Side-chain replacements in a nanobody against an acyl carrier protein

The target was the acyl carrier protein from Nitrososphaerota.

Target sequence: MDKLEEIIAKNFELDPSQIKKEMTPADIETWDSLSQLNLISAIEKEFQIKLEIDEIFTVMKIGDIYDLLSKKGVL

Starting nanobody (both chains numbered sequentially, with no antibody scheme): QVQLVESGGGLVQAGGSLRLSCAVSGRTFSTDEMGWFRQAPGKEREFVATILWSADVALYADSVKGRFTISRDTAKNMVFLQMNSLKIEDTALYYCAVDNGRRGLAAPRTRDVDYWGQGTQVTVSS

The two are predicted to dock like this:
Amino acid sequence: MDKLEEIIAKNFELDPSQIKKEMTPADIETWDSLSQLNLISAIEKEFQIKLEIDEIFTVMKIGDIYDLLSKKGVL
Amino acid sequence: QVQLVESGGGLVQAGGSLRLSCAVSGRTFSTDEMGWFRQAPGKEREFVATILWSADVALYADSVKGRFTISRDTAKNMVFLQMNSLKIEDTALYYCAVDNGRRGLAAPRTRDVDYWGQGTQVTVSS
């Protein structure tokens, strides 16, 4: 269980086993603009990084979060 | 019934400034994104700026970054667009827009907008 998966699951009130990279807000009822901001904040705190506003607005699915963190070198 | 009423448009010289206002009403807003789109004659409606209603987080189209500032006043149910250093290319009908935020925090496309205003004309002259 990676830490990012755990943070995502907690933020969206999901079991970690439910997380799939292709999931979008349409698949996750708890995913809205505010919960996305909360998720980003939790990620920034855990990985001690700062995401740019333009980067935050590019997130359309769970996999995009993994891609952003990989680009930052923290995964 | 949600209503969006734009105001503040007009004729302005290139290099000048205008401030657009949008009064929003008809329900309680929370996770919504409020924004501005524009449409020049013969062109498709295009994104200008968006701001999250519940937080001061905003995104701008590249063509307006550094010149335009979106803001909102949640107590007065108002959204504003401060337009500085106006160019002839900014001439368009400007629309207030509301996206209910069910797509997470994403740059809205015209098809993602739930409510539109009637528009206010901005004309920039040389």

Binding was never measured, and every structure and outcome here is a computed prediction.

Candidate 1. L105F replaced a CDR3 leucine that lay against target S33, Q36, L37 and F57 and made a backbone hydrogen bond to Q36. The prediction placed L105F far below the baseline, which was the starting design. The complex could not be modelled with confidence. A rigid aromatic ring was probably too bulky for a site that leucine already filled.

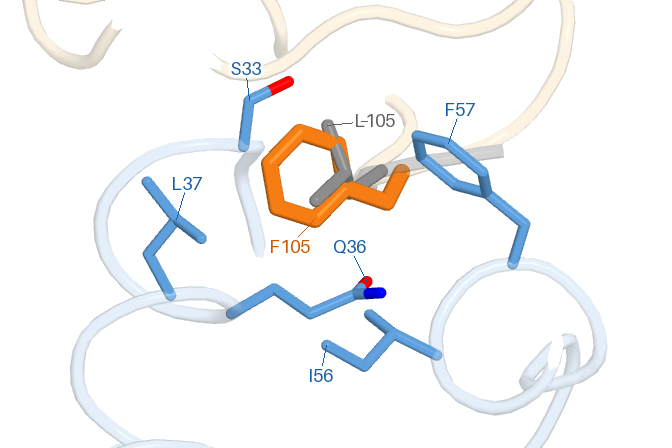
L105F beside target S33, Q36, L37, I56 and F57, with the old side chain gray, the new one orange and target residues blue. Only one of the repeated predictions is pictured each time, with dashes for its possible hydrogen bonds; the description keeps to bonds found in a majority of the models.

Candidate 2. A55V enlarged a CDR2 alanine that only grazed target L37. With A55V in place, the binder was predicted to roughly match the baseline, which stayed unchanged. Valine packed against L37, but binder V57 lost its own contact with that leucine, so one hydrophobic contact seemed simply to have been traded for another.

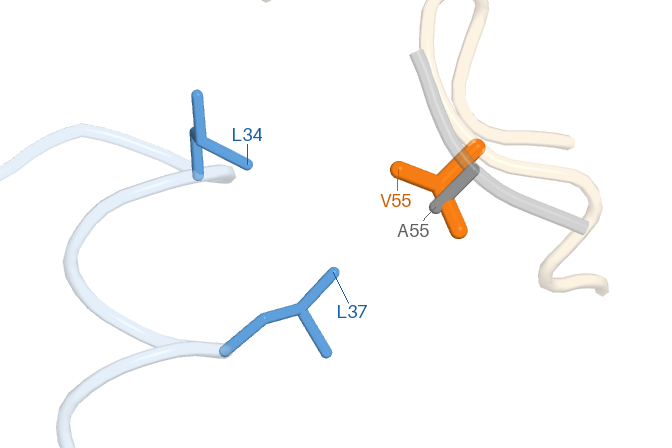
A55V with target L34 and L37.

Candidate 3. T50V+G104R+A106L changed one CDR2 and two CDR3 residues. Binder T50 rested on target F57, A106 brushed it, and G104 lay loosely along target P25, W31, D32, S33 and Q36. Relative to the baseline, the set made a poorer predicted binder and was dropped. No reliable pose emerged. Arginine may have been too large for the glycine's space, but its effect could not be separated from the other two.

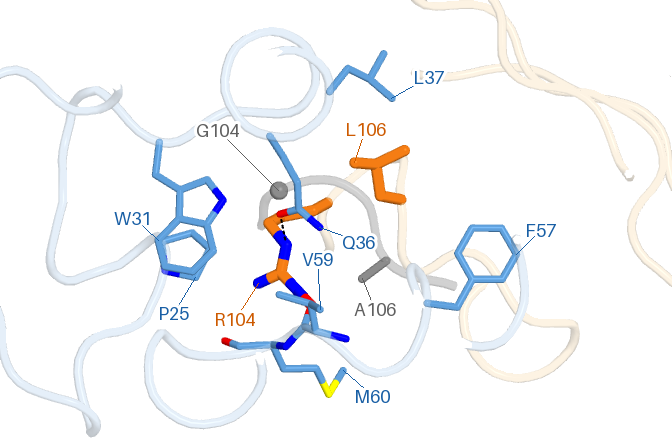
G104R and A106L near target P25, W31, Q36, F57 and M60.

Candidate 4. A106Q alone replaced the CDR3 alanine at the edge of target F57. It left the binder stronger in the prediction and was carried into the baseline. Glutamine packed against target M60, while binder T31 stopped packing on target D32 and binder T50 eased away from F57. The longer side chain probably helped by reaching a methionine beyond alanine's range, with a polar tip that could tolerate solvent.

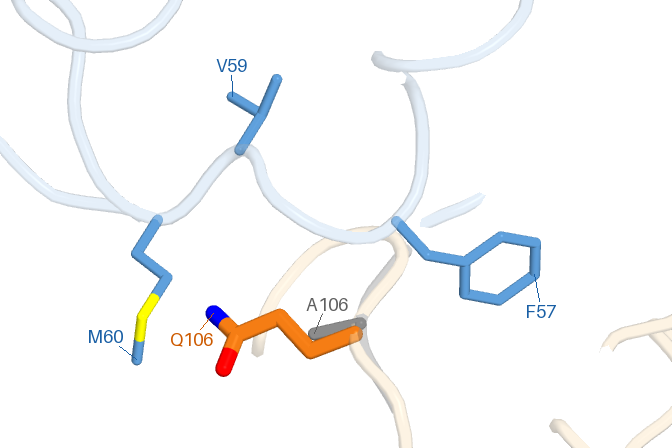
A106Q with target F57, V59 and M60.

Candidate 5. T31Q+S54P altered CDR1 T31, which made a backbone hydrogen bond to target S33, and CDR2 S54, which skimmed target L34. Of the baseline and this variant, the better predicted binder was the baseline, by a wide margin. The variant had no dependable pose. Proline could have distorted the CDR2 turn, or glutamine could have unsettled the hydrogen bond.

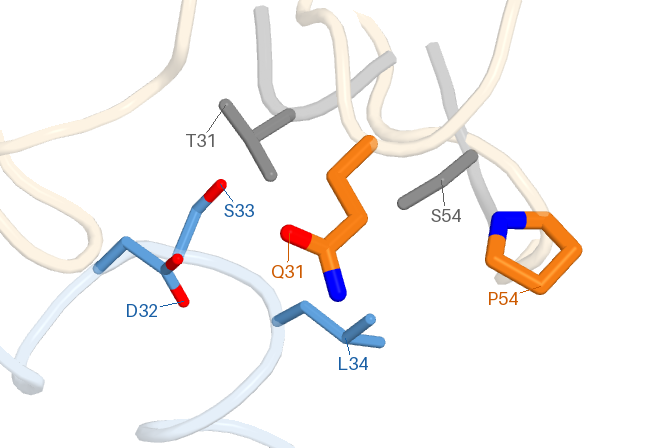
T31Q and S54P with target D32, S33 and L34.

Candidate 6. T50A+A55L shrank one CDR2 residue and enlarged another. Binder T50 was by then only just touching target F57, and A55 was similarly placed at target L37. Modelling put the pair well below the baseline, and its position on the target was uncertain. Leucine may have overfilled a spot that had accepted valine, or removing the threonine may have weakened support for the loop.

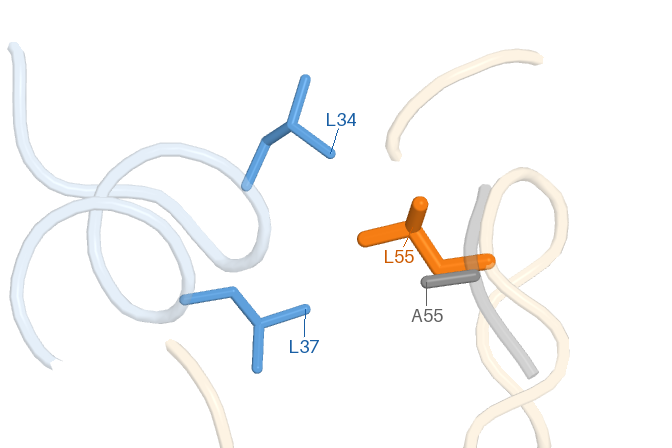
A55L with target L34 and L37.

Candidate 7. L59G removed a CDR2 side chain that packed against target D54 and F57. With L59G in place, the binder was predicted to underperform the baseline badly. Glycine only brushed target I53 and F57, and binder L105 lost target L37. Binder T31 and T50 regained their packing on target D32 and F57, respectively, which apparently did not compensate. The likely costs were lost hydrophobic cover over F57 and a more flexible backbone.

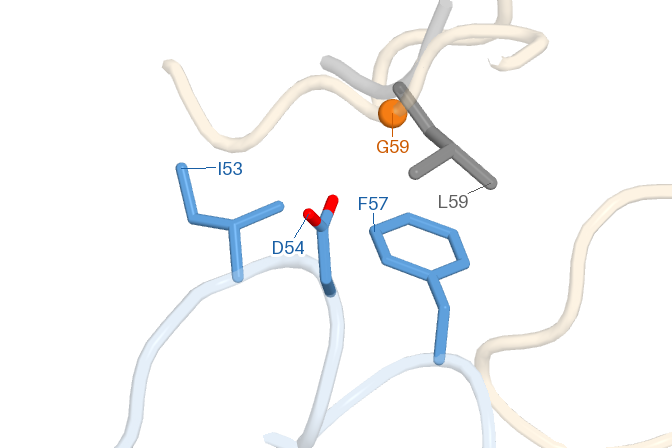
L59G with target I53, D54 and F57.

Candidate 8. L52F+G104A+L105M changed CDR2 L52, which lay on target L37, and two CDR3 residues: G104, lightly touching the target around W31, and L105, seated among target S33, Q36, L37 and F57. Relative to the baseline, the combination made a much poorer predicted binder. No trustworthy complex was obtained. Altering both leucines that met L37 may have spoiled the fit, though the methyl added at 104 could also have been responsible.

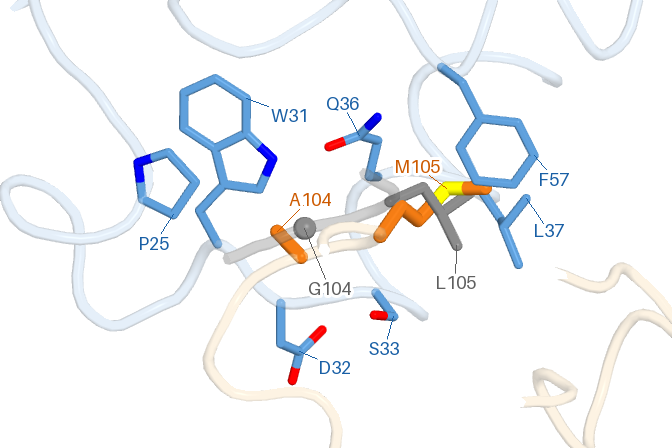
L105M and G104A near target W31, S33, Q36, L37 and F57.

Candidate 9. L52Y+G104Y put tyrosines in place of the binder leucine on target L37 and the glycine beside target P25, W31, D32, S33 and Q36. The pair left the binder far weaker in the prediction, with no convincing pose. Crowding was a plausible cause, particularly where glycine had let the CDR3 backbone approach the target, but neither tyrosine was tested alone.

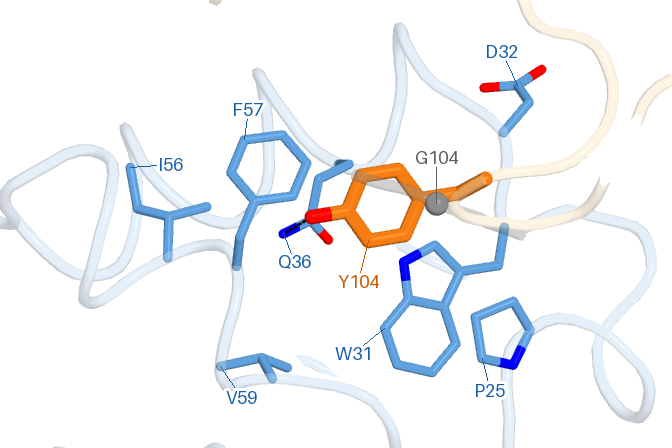
G104Y near target P25, W31, D32, Q36 and F57.

Candidate 10. A55V+L105A enlarged the CDR2 alanine near target L37 and trimmed the CDR3 leucine that contacted target S33, Q36, L37 and F57. Of the two designs, the better predicted binder was the variant, and both replacements joined A106Q in the baseline. V55 packed on L37, while A105 kept S33, F57 and the backbone hydrogen bond to Q36. Binder T31, L52 and V57 gained packing on target D32, F57 and I53, respectively, and binder G101 lost its backbone hydrogen bond with S33. The smaller residue at 105 may have let CDR2 settle closer. A55V alone had been neutral on an earlier baseline, but L105A was not isolated.

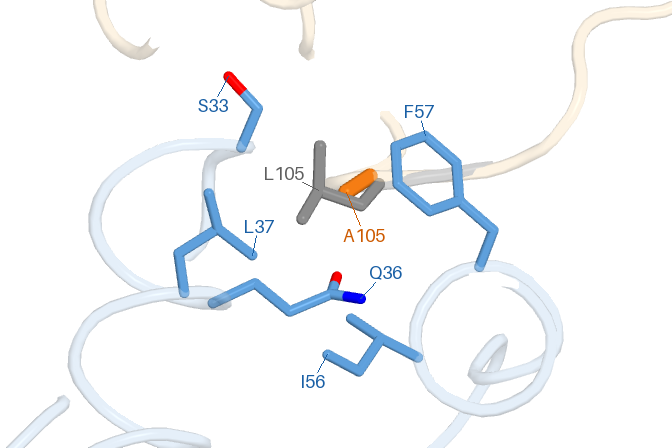
L105A with target S33, Q36, L37, I56 and F57.

Candidate 11. T31I replaced the CDR1 threonine that packed on target D32 and made a backbone hydrogen bond to target S33. The calculation placed T31I below the baseline. Isoleucine held no lasting target contact, and binder A105 lost its packing on S33, although the binder's own D32 gained a hydrogen bond to that serine. A larger, nonpolar side chain probably suited this polar patch less well than threonine.

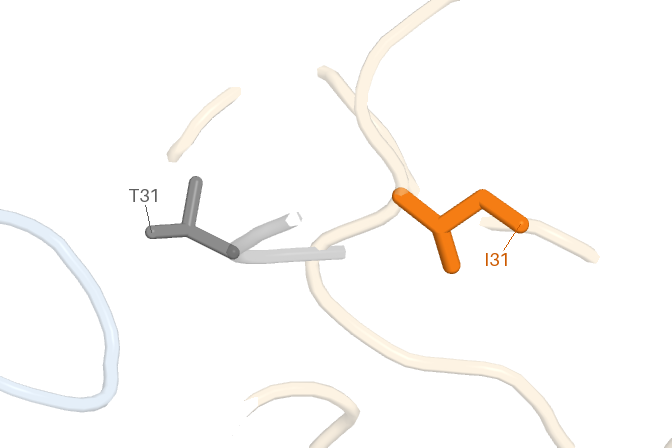
T31I, with the old binder overlaid on the new pose and no target residue near enough to draw.

Candidate 12. L59G+A107D removed the CDR2 leucine lying on target D54 and F57 and added a charge at a CDR3 alanine that grazed F57. With both in place, the binder was predicted to fall far short of the baseline. It could not be placed reliably on the target. L59G had already been very costly alone and might account for the result, leaving the aspartate's effect unknown.

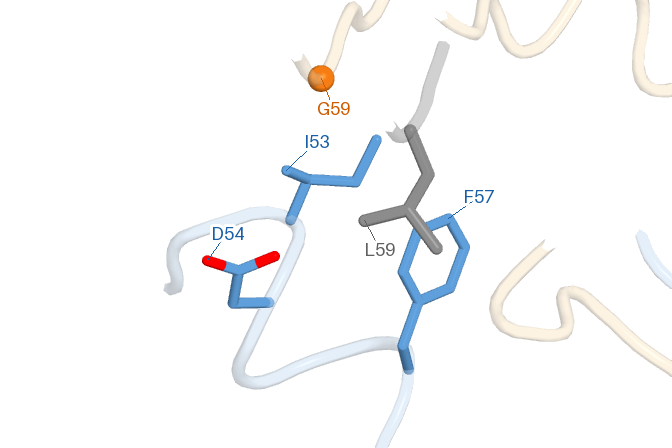
L59G with target I53, D54 and F57.

Candidate 13. E33L+Q106P replaced a CDR1 glutamate in slight contact with target F57 and the CDR3 glutamine resting on target M60. Relative to the baseline, the pair made a far poorer predicted binder, and the pose was unresolved. Proline was the likelier culprit, since it would give up glutamine's reach and constrain the loop, but this remained an inference.

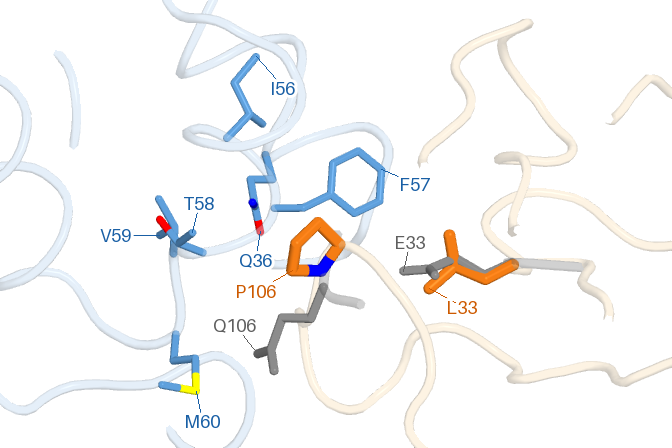
Q106P and E33L overlaid on the earlier design's pose, near target Q36, I56, F57 and M60.

Candidate 14. F29S replaced a CDR1 phenylalanine that had no persistent target contact. It left the binder weaker in the prediction. Serine made no such contact either. Binder E33 and G101 gained hydrogen bonds to target S33, but binder T31 lost its bond there and V55 lost target L37. Phenylalanine at this position often anchors CDR1 to the nanobody core, so the loop may have shifted without it.

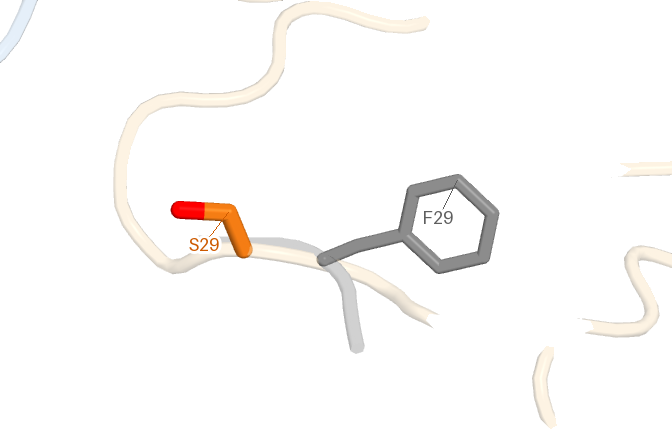
F29S, with no target residue near enough to draw.

Candidate 15. T50V+S54Y+G104A changed three binder residues with only glancing contacts: T50 at target F57, S54 at target L34, and G104 at the surface around target W31. Of the baseline and the variant, the baseline was by far the better predicted binder. The variant's pose was not credible. Every candidate that gave position 104 a side chain had lost ground, suggesting little room there, although each also carried other replacements.

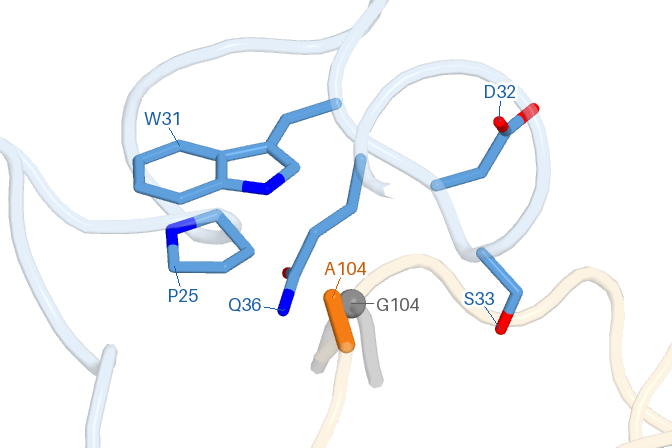
G104A with target P25, W31, D32, S33 and Q36.

Candidate 16. D32Y replaced the binder's CDR1 aspartate, which had no stable contact with the target. The prediction placed D32Y far below the baseline. Tyrosine found no lasting partner either. Binder T31 lost its backbone hydrogen bond to target S33, while binder E33 gained a hydrogen bond to S33 and A105 packed on target Q36. These exchanges did not explain so large a drop, which may have reflected a change in CDR1 shape.

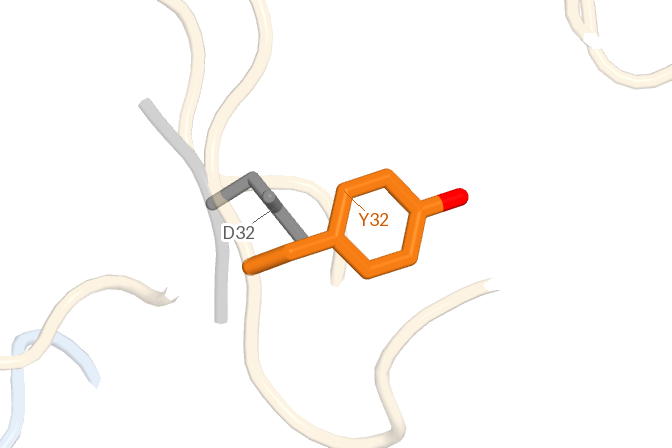
D32Y, with no target residue near enough to draw.

Candidate 17. E33L+V57I+A105L touched all three CDRs. Binder E33 grazed target F57, V57 packed on target L37, I53 and F57, and A105 met target S33 and F57, with a backbone hydrogen bond to Q36. With these in place, the binder was predicted to outperform the baseline greatly, and all three were carried forward. I57 kept valine's partners, and the restored L105 added packing on target Q36, L37 and I56. L33 had no steady target contact. Binder T31 gained target L34 and G101 recovered its backbone bond with S33, while L52 lost its packing on S33, L37 and F57. Fuller hydrophobic packing around L37 and F57 probably helped, but no single replacement could be credited.

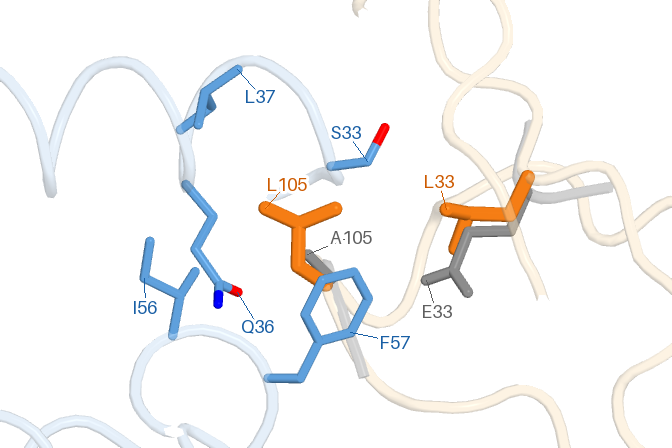
A105L and E33L near target S33, Q36, L37, I56 and F57.

Candidate 18. S30R+T31I+G101D changed CDR1 S30, which skimmed target L34, CDR1 T31, which packed on target D32 and L34, and CDR3 G101. Both T31 and G101 made backbone hydrogen bonds with target S33. Relative to the baseline, the set made a much poorer predicted binder and was discarded. R30 formed a salt bridge with target D32, and binder D32 bonded to S33, but I31 and D101 held no steady contacts. Binder V55 also lost target L37, and I57 lost target I53. The new polar contacts apparently could not offset the lost backbone bonds and packing.

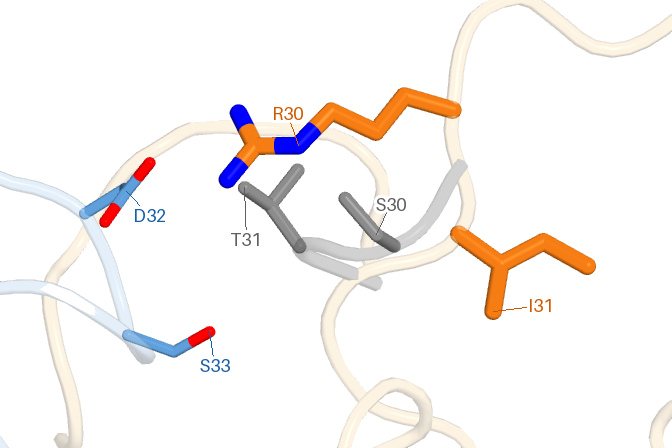
T31I and S30R with target D32 and S33, the old binder overlaid on the new pose.

The best design overall was candidate 17, which differed from the start by E33L+A55V+V57I+A106Q. It was predicted to bind far better than the starting nanobody, and its interface was modelled with confidence.

Final sequence: QVQLVESGGGLVQAGGSLRLSCAVSGRTFSTDLMGWFRQAPGKEREFVATILWSVDIALYADSVKGRFTISRDTAKNMVFLQMNSLKIEDTALYYCAVDNGRRGLQAPRTRDVDYWGQGTQVTVSS

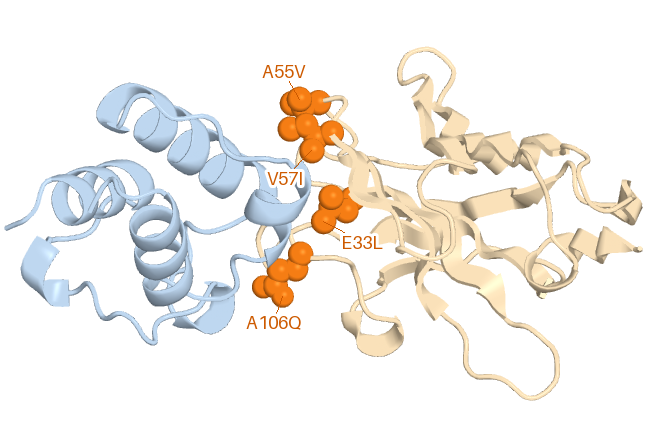
The final complex, with the target pale blue, the binder pale orange and side chains that differ from the start as orange spheres.

The predictions favored aliphatic side chains over the target's helical patch of L37, I53, I56 and F57. Binder V55, I57, L59 and L105 supplied that cover, and removing the side chain at 59 was very costly. Position 105 held leucine in the best design, accepted alanine alongside A55V, and did poorly with phenylalanine. At the edges, glutamine at 106 reached target M60, and framework K65, never varied, kept its salt bridge to target D54.

Around target D32, S33 and Q36, the predictions favored small residues and backbone hydrogen bonds: threonine at binder 31, glycine at 101 and the backbone bond from position 105 to Q36. They also favored keeping binder F29 and D32, which probably shaped CDR1 without steadily touching the target, and disfavored isoleucine at 31. Side chains at 104, aromatics at 52, replacements at 50 and prolines at 54 or 106 appeared only in poorer combinations, so the case for avoiding each was less certain.